Researcher: The target is ferrous iron transport protein A from a Lentisphaerota bacterium: MEKVLTGSEMTLADLPIGMKAVIVGMTDAMRGRKKFADAGMVAGTELAMEGHAPFGSLLRVRVMDSSLTLHKNDGANILVKAY

The starting nanobody, numbered sequentially along its chain, is: QVQLQESGGGLVQAGGSLRLSCAASGNIDNIRAMGWYRQAPGKERELVASITSGGDTEYADSVKGRFTISRDNAKNTVYLQMNSLKPEDTAVYYCAALVLLYRTPDGGSELYREYWGQGTQVTVSS

Folding the sequences together gives this model.
């Protein structure tokens, strides 16, 4: 099992449940950047990974007081640094 | 913004029935799914039942055959009919709604905002 160290850069899709991270950026393949930014997902935003759907493609994250659900493909294009 | 109001919780004896209601108001046009989650003391919140805007339903294995989720589109309300209640069904039940913010036609990119009610207590005595 890989351990996730503080300060590690990874994708949101790889962030373990219960961990917090800060968004550092998005890859060039990211679609819908404006919609994600409007929802608060921009560089510098802190988030917490709340769960994965066992049979789905969705990630559940908390951004401040908002709960967002996004596709794992989107999470693979969002770069975060665990803290 | 979407607001969710739960009602119908309470105390019931094992074997009894309850019907929970959750009324949605506000910007409801983009609600893609609504459902019920529950959290018992010391346990994680778990899905109980969900229903999509298209009418597709999903149930936790532990409640299949006993609980039925339904929706009244005219009232923007979902219901959870809970029959044959057991003490292990004791929990705070939360209504949740997924509001679509972004989706590509191929479904490969999706973003939703989750809205939650404040919860209603269901207690099943033996």
């Amino acid at each position: 099992m890989e351990k996730v160290l503080t300060g590690s850069e990874m994708t949101l899709a790889d962030l373990p449940i219960g961990m917090k991270a800060v968004i550092v950026g998005m890859t060039d393949a990211m679609r819908g950047r404006k919609k994600f930014a409007d929802a608060g997902m921009v560089a510098g935003t802190e988030l917490a990974m709340e769960g994965h759907a066992p049979f789905g493609s969705l990630l559940r994250v908390r951004v401040m007081d908002s709960s967002l659900t996004l596709h794992k493909n989107d999470g693979a294009n969002i770069l975060v640094k665990a803290y | 913004q979407v607001q969710l109001q739960e009602s119908g919780g309470g105390l019931v004896q094992a074997g009894g029935s309850l019907r929970l209601s959750c009324a949605a108001s506000g910007n409801i046009d983009n609600i893609r799914a609504m459902g019920w989650y529950r959290q018992a003391p010391g346990k994680e919140r778990e899905l109980v039942a969900s229903i999509t805007s298209g009418g597709d339903t999903e149930y936790a294995d532990s409640v299949k055959g006993r609980f039925t989720i339904s929706r009244d589109n005219a009232k923007n309300t979902v219901y959870l009919q809970m029959n044959s209640l057991k003490p292990e069904d004791t929990a705070v039940y939360y209504c949740a709604a997924l509001v679509l913010l972004y989706r590509t036609p191929d479904g490969g990119s999706e973003l939703y905002r989750e809205y939650w009610g404040q919860g209603t207590q269901v207690t099943v005595s033996s």

Modeller: All structures and outcomes here are computed predictions, with no experiment to confirm them.

Researcher: The first trial is S109T, in the binder's CDR3. What does it do to binding?

Modeller: It is predicted to impair binding severely. S109 hydrogen-bonds to the target's D74, whereas the variant cannot be placed reliably on the target. Threonine keeps the hydroxyl, so its extra methyl may disturb the loop, but there are no new contacts to confirm that.

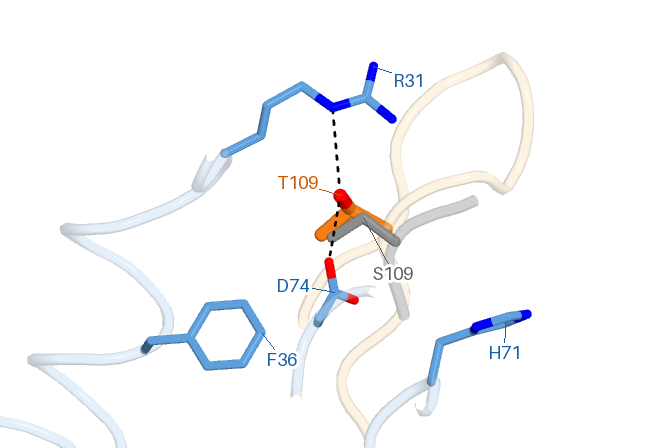
S109T is shown with target R31, F36, H71 and D74, with the old side chain gray, the new one orange and the target's residues blue. The close-ups each come from a single predicted structure, whose polar contacts are dashed; the text counts only contacts that most of the models share.

Researcher: Do G108W and E114S, both in CDR3, reduce affinity?

Modeller: Yes, predicted affinity falls sharply, and the binding position becomes uncertain. G108 only grazes target R31, H71 and N73, while E114 forms a salt bridge with target R60 and hydrogen-bonds to T69 and the backbone of S67. Tryptophan may crowd the loop, or serine may be too short.

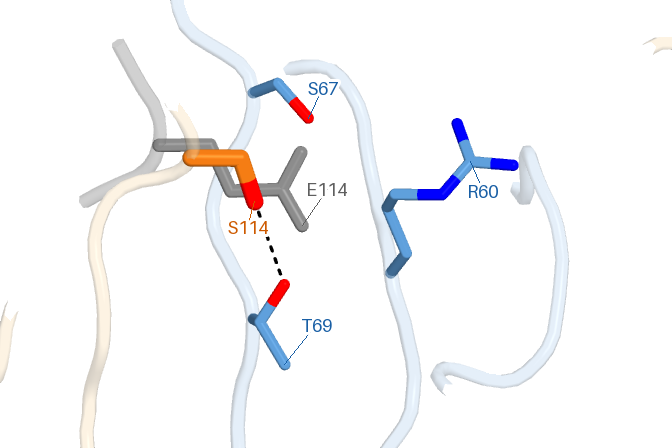
E114S is shown with target R60, S67 and T69.

Researcher: Do L101T and S109A in CDR3 make a better or a worse binder?

Modeller: A much worse one by prediction, with no dependable placement. L101 lies lightly against target K35, A39 and L68, and threonine is shorter and more polar. Alanine removes the hydroxyl that bonds to target D74. Either change could be responsible.

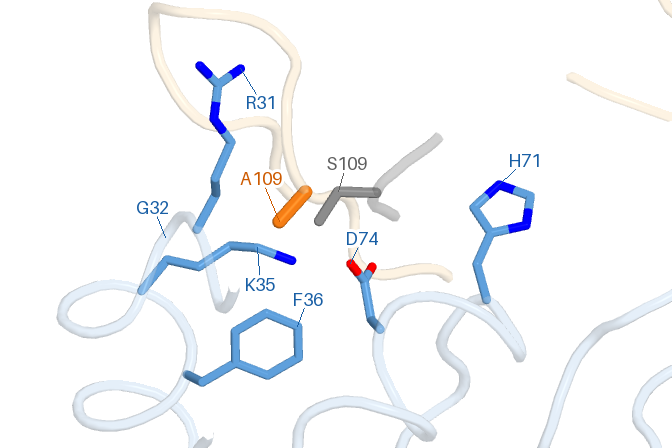
S109A is shown with target R31, G32, K35, F36, H71 and D74.

Researcher: My colleague thinks the CDR3 variant with L98I and S109R binds more poorly than the working design. Is that true?

Modeller: The prediction agrees, by a wide margin, and gives no trustworthy complex. L98 only brushes target T69. Arginine could in principle pair with target D74, but may be too long for the serine's place. The isoleucine's share is unknown.

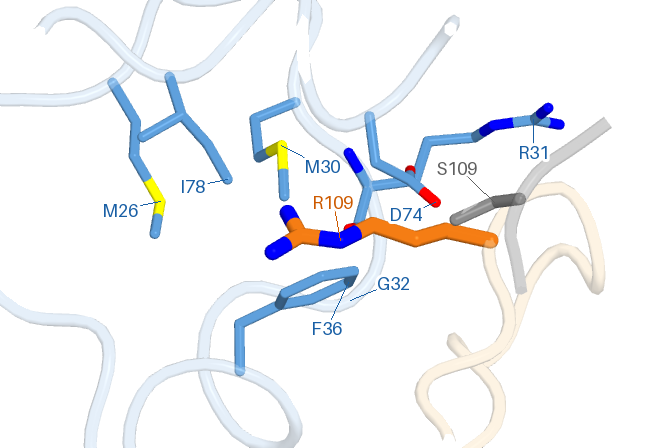
S109R, laid onto the earlier design's pose, is shown with target R31, G32, F36 and D74.

Researcher: Briefly, E114Q and binding?

Modeller: It improves predicted binding. Glutamine gives up the salt bridge with target R60 but keeps the packing and backbone bond with S67 and the hydrogen bond to T69. Binder W116 now packs against R60, binder E58 against target P54, and binder L98 against T69. The charge seems dispensable when a side chain of similar size preserves the strand pairing. Q114 enters the working design.

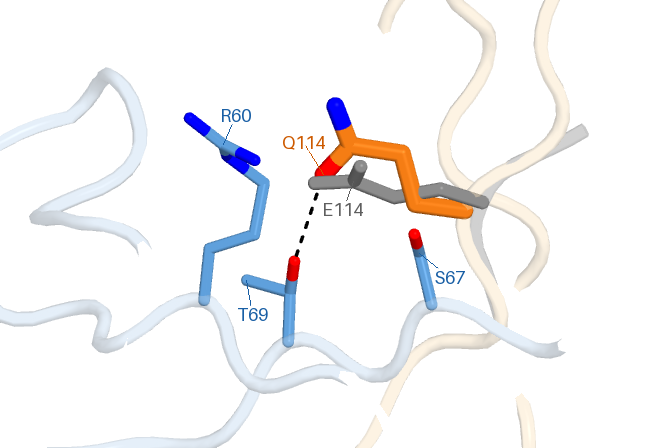
E114Q is shown with target R60, S67 and T69.

Researcher: Do S50G in CDR2 and L98N in CDR3 push affinity up or down?

Modeller: Up, in the prediction. Yet G50 has less contact than serine with the target's P54 and F55 loop, and N98 less than leucine with T69. Binder Q114 trades its hydrogen bond to T69 for packing, and binder Y112 stops packing there. These contacts don't explain the gain. Both edits are carried forward.

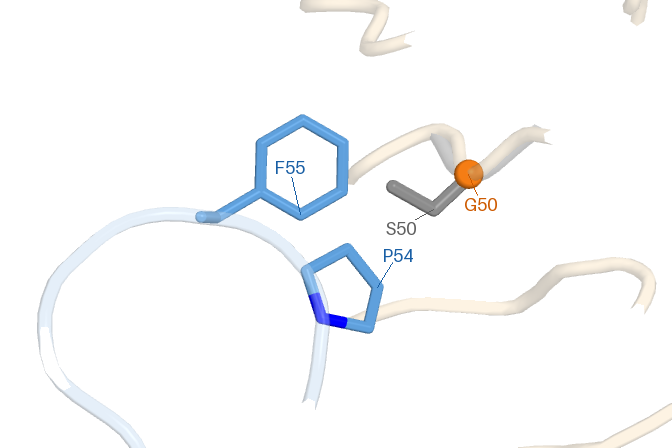
S50G is shown with target P54 and F55.

Researcher: What do L101I and Y102E in CDR3 do to binding?

Modeller: They are expected to impair it badly, leaving no reliable binding position. Y102 rests against target R31, G32, K35 and F36 and hydrogen-bonds to the G32 backbone. Glutamate might seem to suit the positive charges there, but it lacks the ring's broad surface. That loss is a likely cause, though isoleucine may contribute.

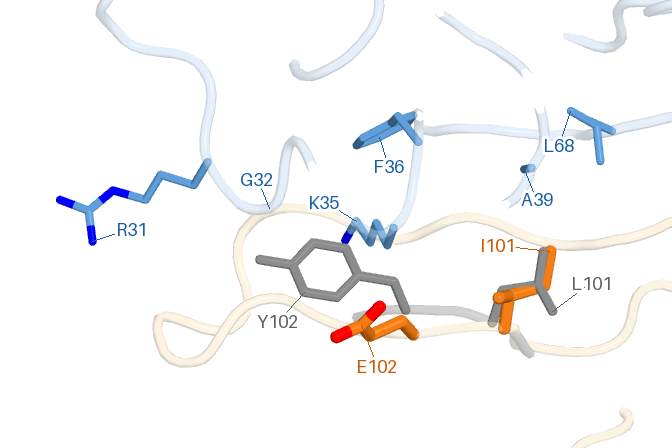
Y102E and L101I are shown with target R31, G32, K35, F36, A39 and L68.

Researcher: Do Y102G and S109K reduce affinity?

Modeller: Yes, the computed drop is large, and this variant cannot be placed with any certainty. Glycine removes the ring that covers target K35 and F36, while lysine puts a long, charged chain where a small hydroxyl meets target D74. Their effects can't be separated.

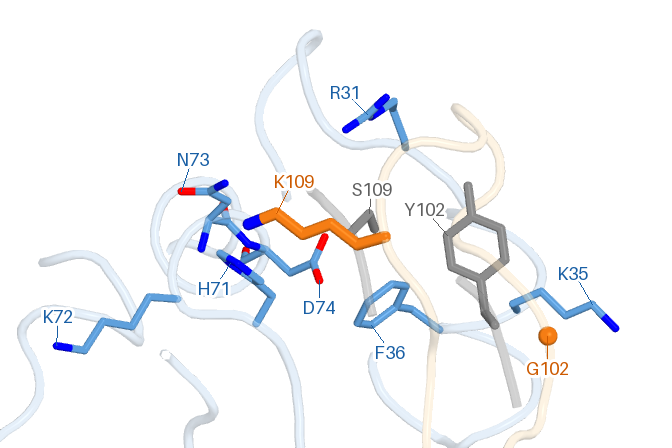
Y102G and S109K, laid onto the earlier design's pose, are shown with target R31, K35, F36, H71 and D74.

Researcher: Is the binder better or worse with Y112Q and R113S in CDR3?

Modeller: Worse, as modelled. Q112 keeps the backbone pairing with target T69 and adds a hydrogen bond to it, but loses tyrosine's packing on L58. S113 loses arginine's packing on target L68 and its bond to S66. Binder framework residues Y37 and R45 also let go of target R60. These strands seem to need side-chain coverage as well as backbone bonds.

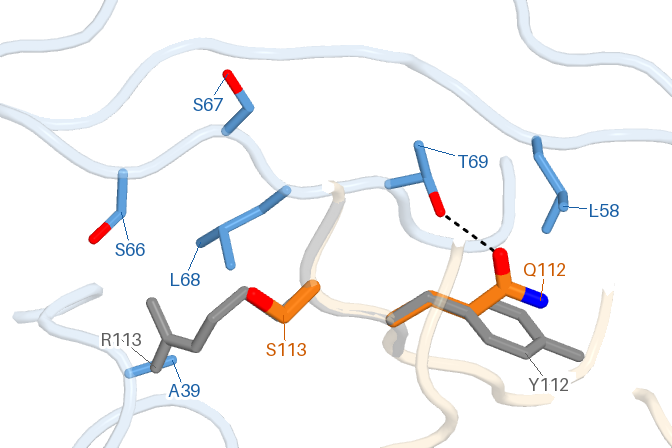
Y112Q and R113S are shown with target L58, S66, S67, L68 and T69.

Researcher: My colleague expects L101M with Y102E to bind more poorly than the working design. Does it?

Modeller: Yes, far more poorly in the prediction. M101 makes only faint contact with target A39 and L68, and E102 keeps just a trace of the tyrosine's contacts, at K35. Binder T104 also leaves target R31. Glutamate appears unable to replace the ring, though it again comes with a second edit.

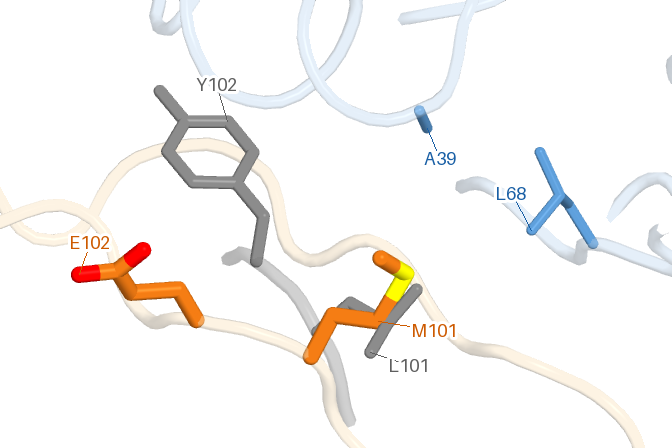
Y102E and L101M, with the old binder laid onto the new pose, are shown with target A39 and L68.

Researcher: Briefly, N30R with A33I in CDR1, and binding?

Modeller: They improve predicted binding. Binder position 30 has no lasting target contact before or after. I33 packs against target F55 as alanine does, and its larger hydrophobic surface plausibly suits that ring better. Binder N98 also gains a hydrogen bond to target T69. Neither edit is tested alone, and both join the working design.

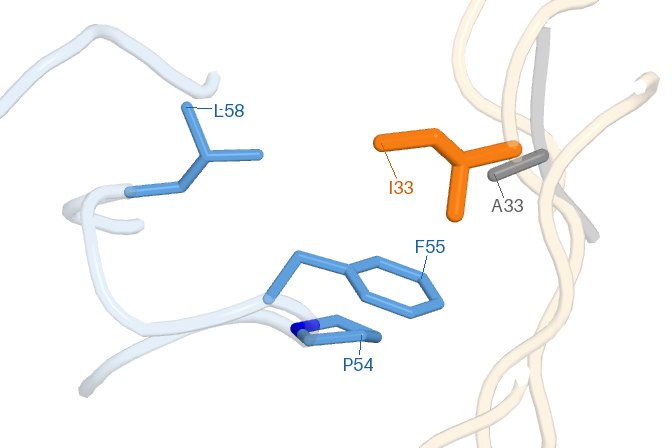
A33I is shown with target P54, F55 and L58.

Researcher: Do T104S and S109T in CDR3 move affinity up or down?

Modeller: Down, by prediction. S104 loses most of threonine's contact with target R31. In this background T109 keeps the bond to target D74, adds one to R31 and packs on F36 and D74. But binder Y102 loses its packing on R31 and F36 and its bond to G32, so the new contacts may come at the tyrosine's expense.

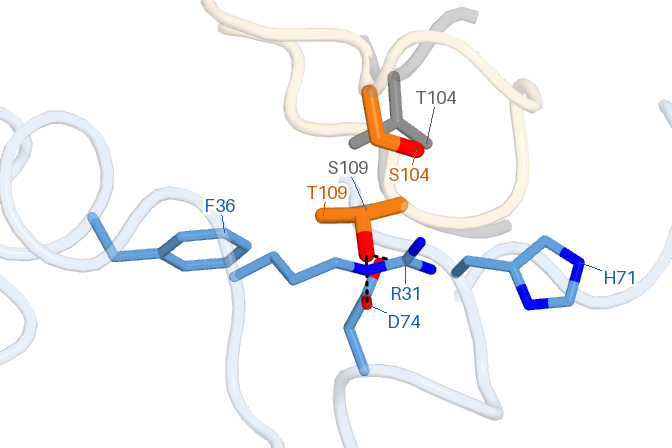
S109T and T104S are shown with target R31, F36, H71 and D74.

Researcher: What is the effect of L101H and R113K on binding?

Modeller: They impair predicted binding greatly. K113 packs on target L68 as arginine does. H101 lies loosely by target D38 and A39, away from K35 and L68. Binder Y102 loses its R31 packing and G32 bond, and binder N98 its bond to target T69. Histidine may shift the loop, but the lysine cannot be ruled out.

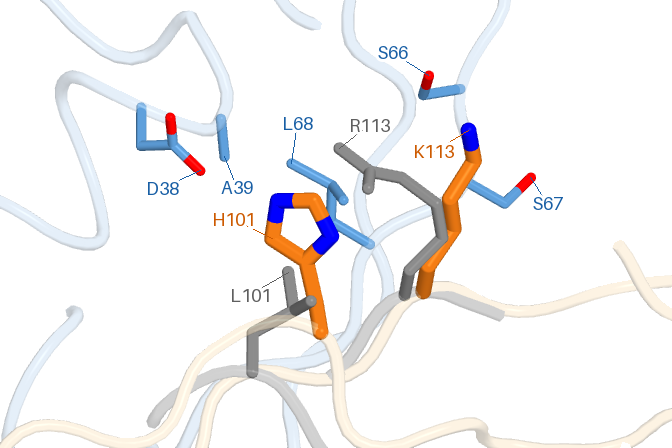
R113K and L101H are shown with target D38, A39, S66, S67 and L68.

Researcher: Does G107T in CDR3 reduce affinity?

Modeller: Yes, it lowers the predicted affinity. Glycine skims target H71, and threonine makes no consistent contact. Binder Y102 again loses its hold on target R31 and G32, and binder E110 comes off target L58. Glycine probably allows a backbone turn that the branched threonine resists.

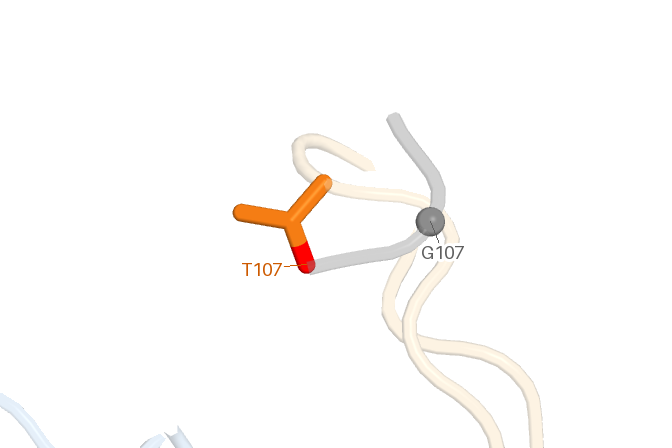
G107T is shown with no target residue close enough to be drawn.

Researcher: Do Y102F and L111N in CDR3 give a better or a worse binder?

Modeller: A far worse one, as computed. F102 still packs on target K35 and F36, but has no hydroxyl and loses R31 and the G32 bond. N111 keeps leucine's contact with F36 and adds target L70, placing a polar amide against hydrophobic residues. Binder E110 also loses its backbone pairing with target H71. Either edit could unsettle the loop.

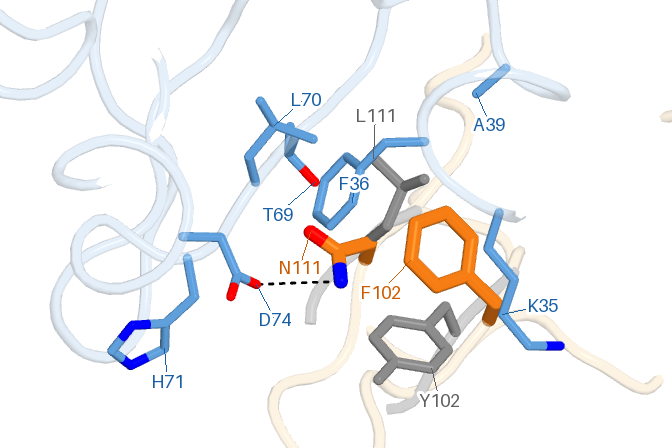
L111N and Y102F are shown with target K35, F36, L70 and H71.

Researcher: My colleague thinks I51V in CDR2 binds more poorly than the working design. Is that so?

Modeller: No, predicted binding is comparable. Both side chains make only marginal contact with target F55, so losing a carbon seems to matter little. The working design keeps I51.

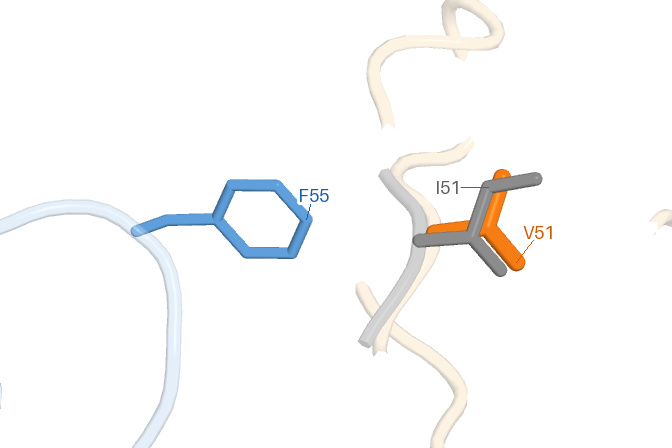
I51V is shown with target F55.

Researcher: Briefly, T57E in CDR2 and binding?

Modeller: Essentially no effect is predicted. Threonine and glutamate both sit at the fringe of target F55, and the new charge finds no partner on the target. T57 stays.

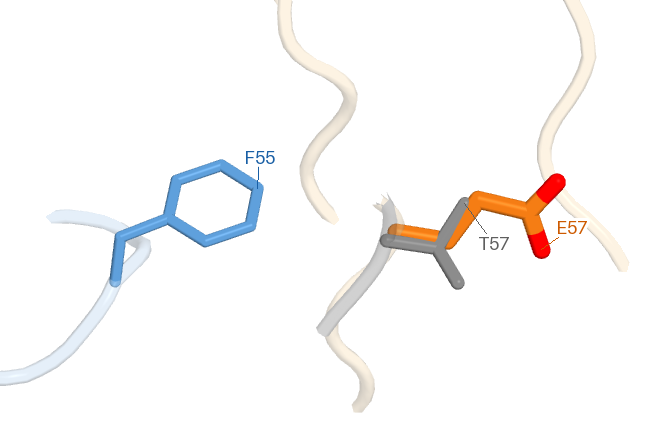
T57E is shown with target F55.

Researcher: Does L101W push affinity up or down?

Modeller: Down, according to the prediction. Tryptophan packs against target K35, D38 and A39, where leucine only brushes K35, A39 and L68. More contact doesn't help here, perhaps because the bulky ring alters how CDR3 sits against the helix.

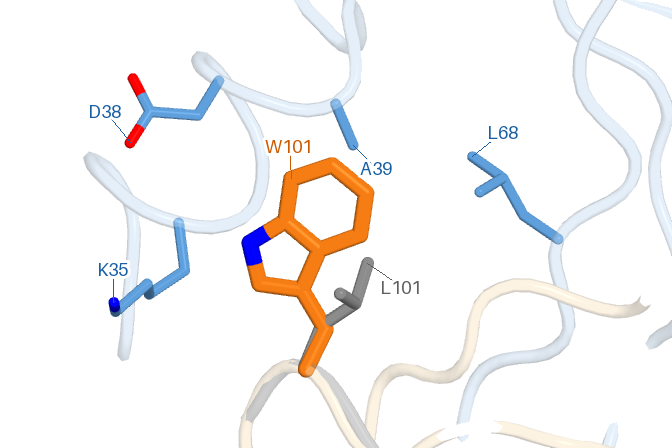
L101W is shown with target K35, D38, A39 and L68.

Researcher: And what does L101F do to binding?

Modeller: It is predicted to impair binding heavily. Phenylalanine packs on target D38 and A39 and loses leucine's light contacts with K35 and L68. A rigid ring seems to fit poorly, though the contacts don't establish why it fares worse than the larger tryptophan.

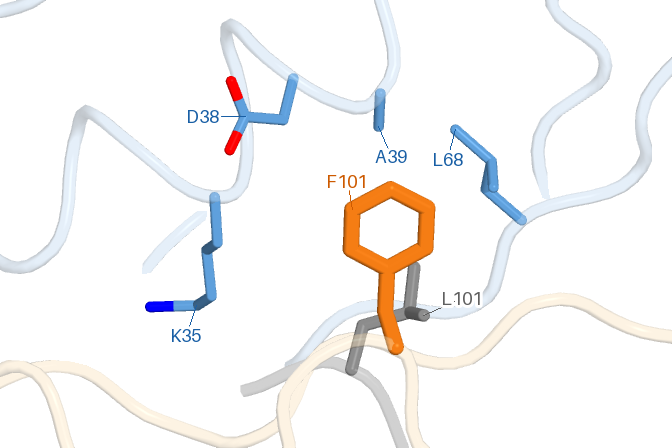
L101F is shown with target K35, D38, A39 and L68.

Researcher: Which design is best overall?

Modeller: The one carrying N30R, A33I, S50G, L98N and E114Q, which is predicted to bind far better than the start: QVQLQESGGGLVQAGGSLRLSCAASGNIDRIRIMGWYRQAPGKERELVAGITSGGDTEYADSVKGRFTISRDNAKNTVYLQMNSLKPEDTAVYYCAANVLLYRTPDGGSELYRQYWGQGTQVTVSS

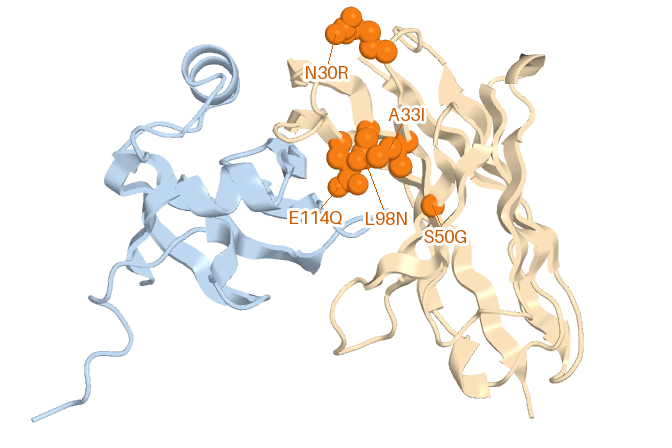
The whole final complex is shown with the target pale blue, the binder pale orange and the side chains that differ from the start as orange spheres.

Researcher: What does this target want from a binder?

Modeller: The predictions favor a CDR3 that pairs with the target's strand and covers its helix. Binder E110, Y112 and Q114 make backbone bonds to target H71, T69 and S67. Large side chains at binder 112 and 113 cover target L58 and L68, and neutral glutamine beats glutamate at 114, with framework Y37 and W116 packing on target R60.

Around target R31 to F36, they favor tyrosine at binder 102, hydrophobic L111 against F36, and T104 and acidic D106 at R31. Binder 109 does best as a small serine bonded to target D74. Target P54 and F55 are covered by binder I33, L47, T52 and E58, while binder 51 and 57 tolerate the edits tried. The best design also has G50, and N98 bonded to target T69, though their separate contributions are unknown.

The predictions argue against aromatic rings at binder 101 and threonine at 107 or 109. Every variant replacing Y102 also fares much worse, though always alongside another edit. Above all, they favor preserving the shape of CDR3, and disfavor extra contacts that pull its tyrosine off the target.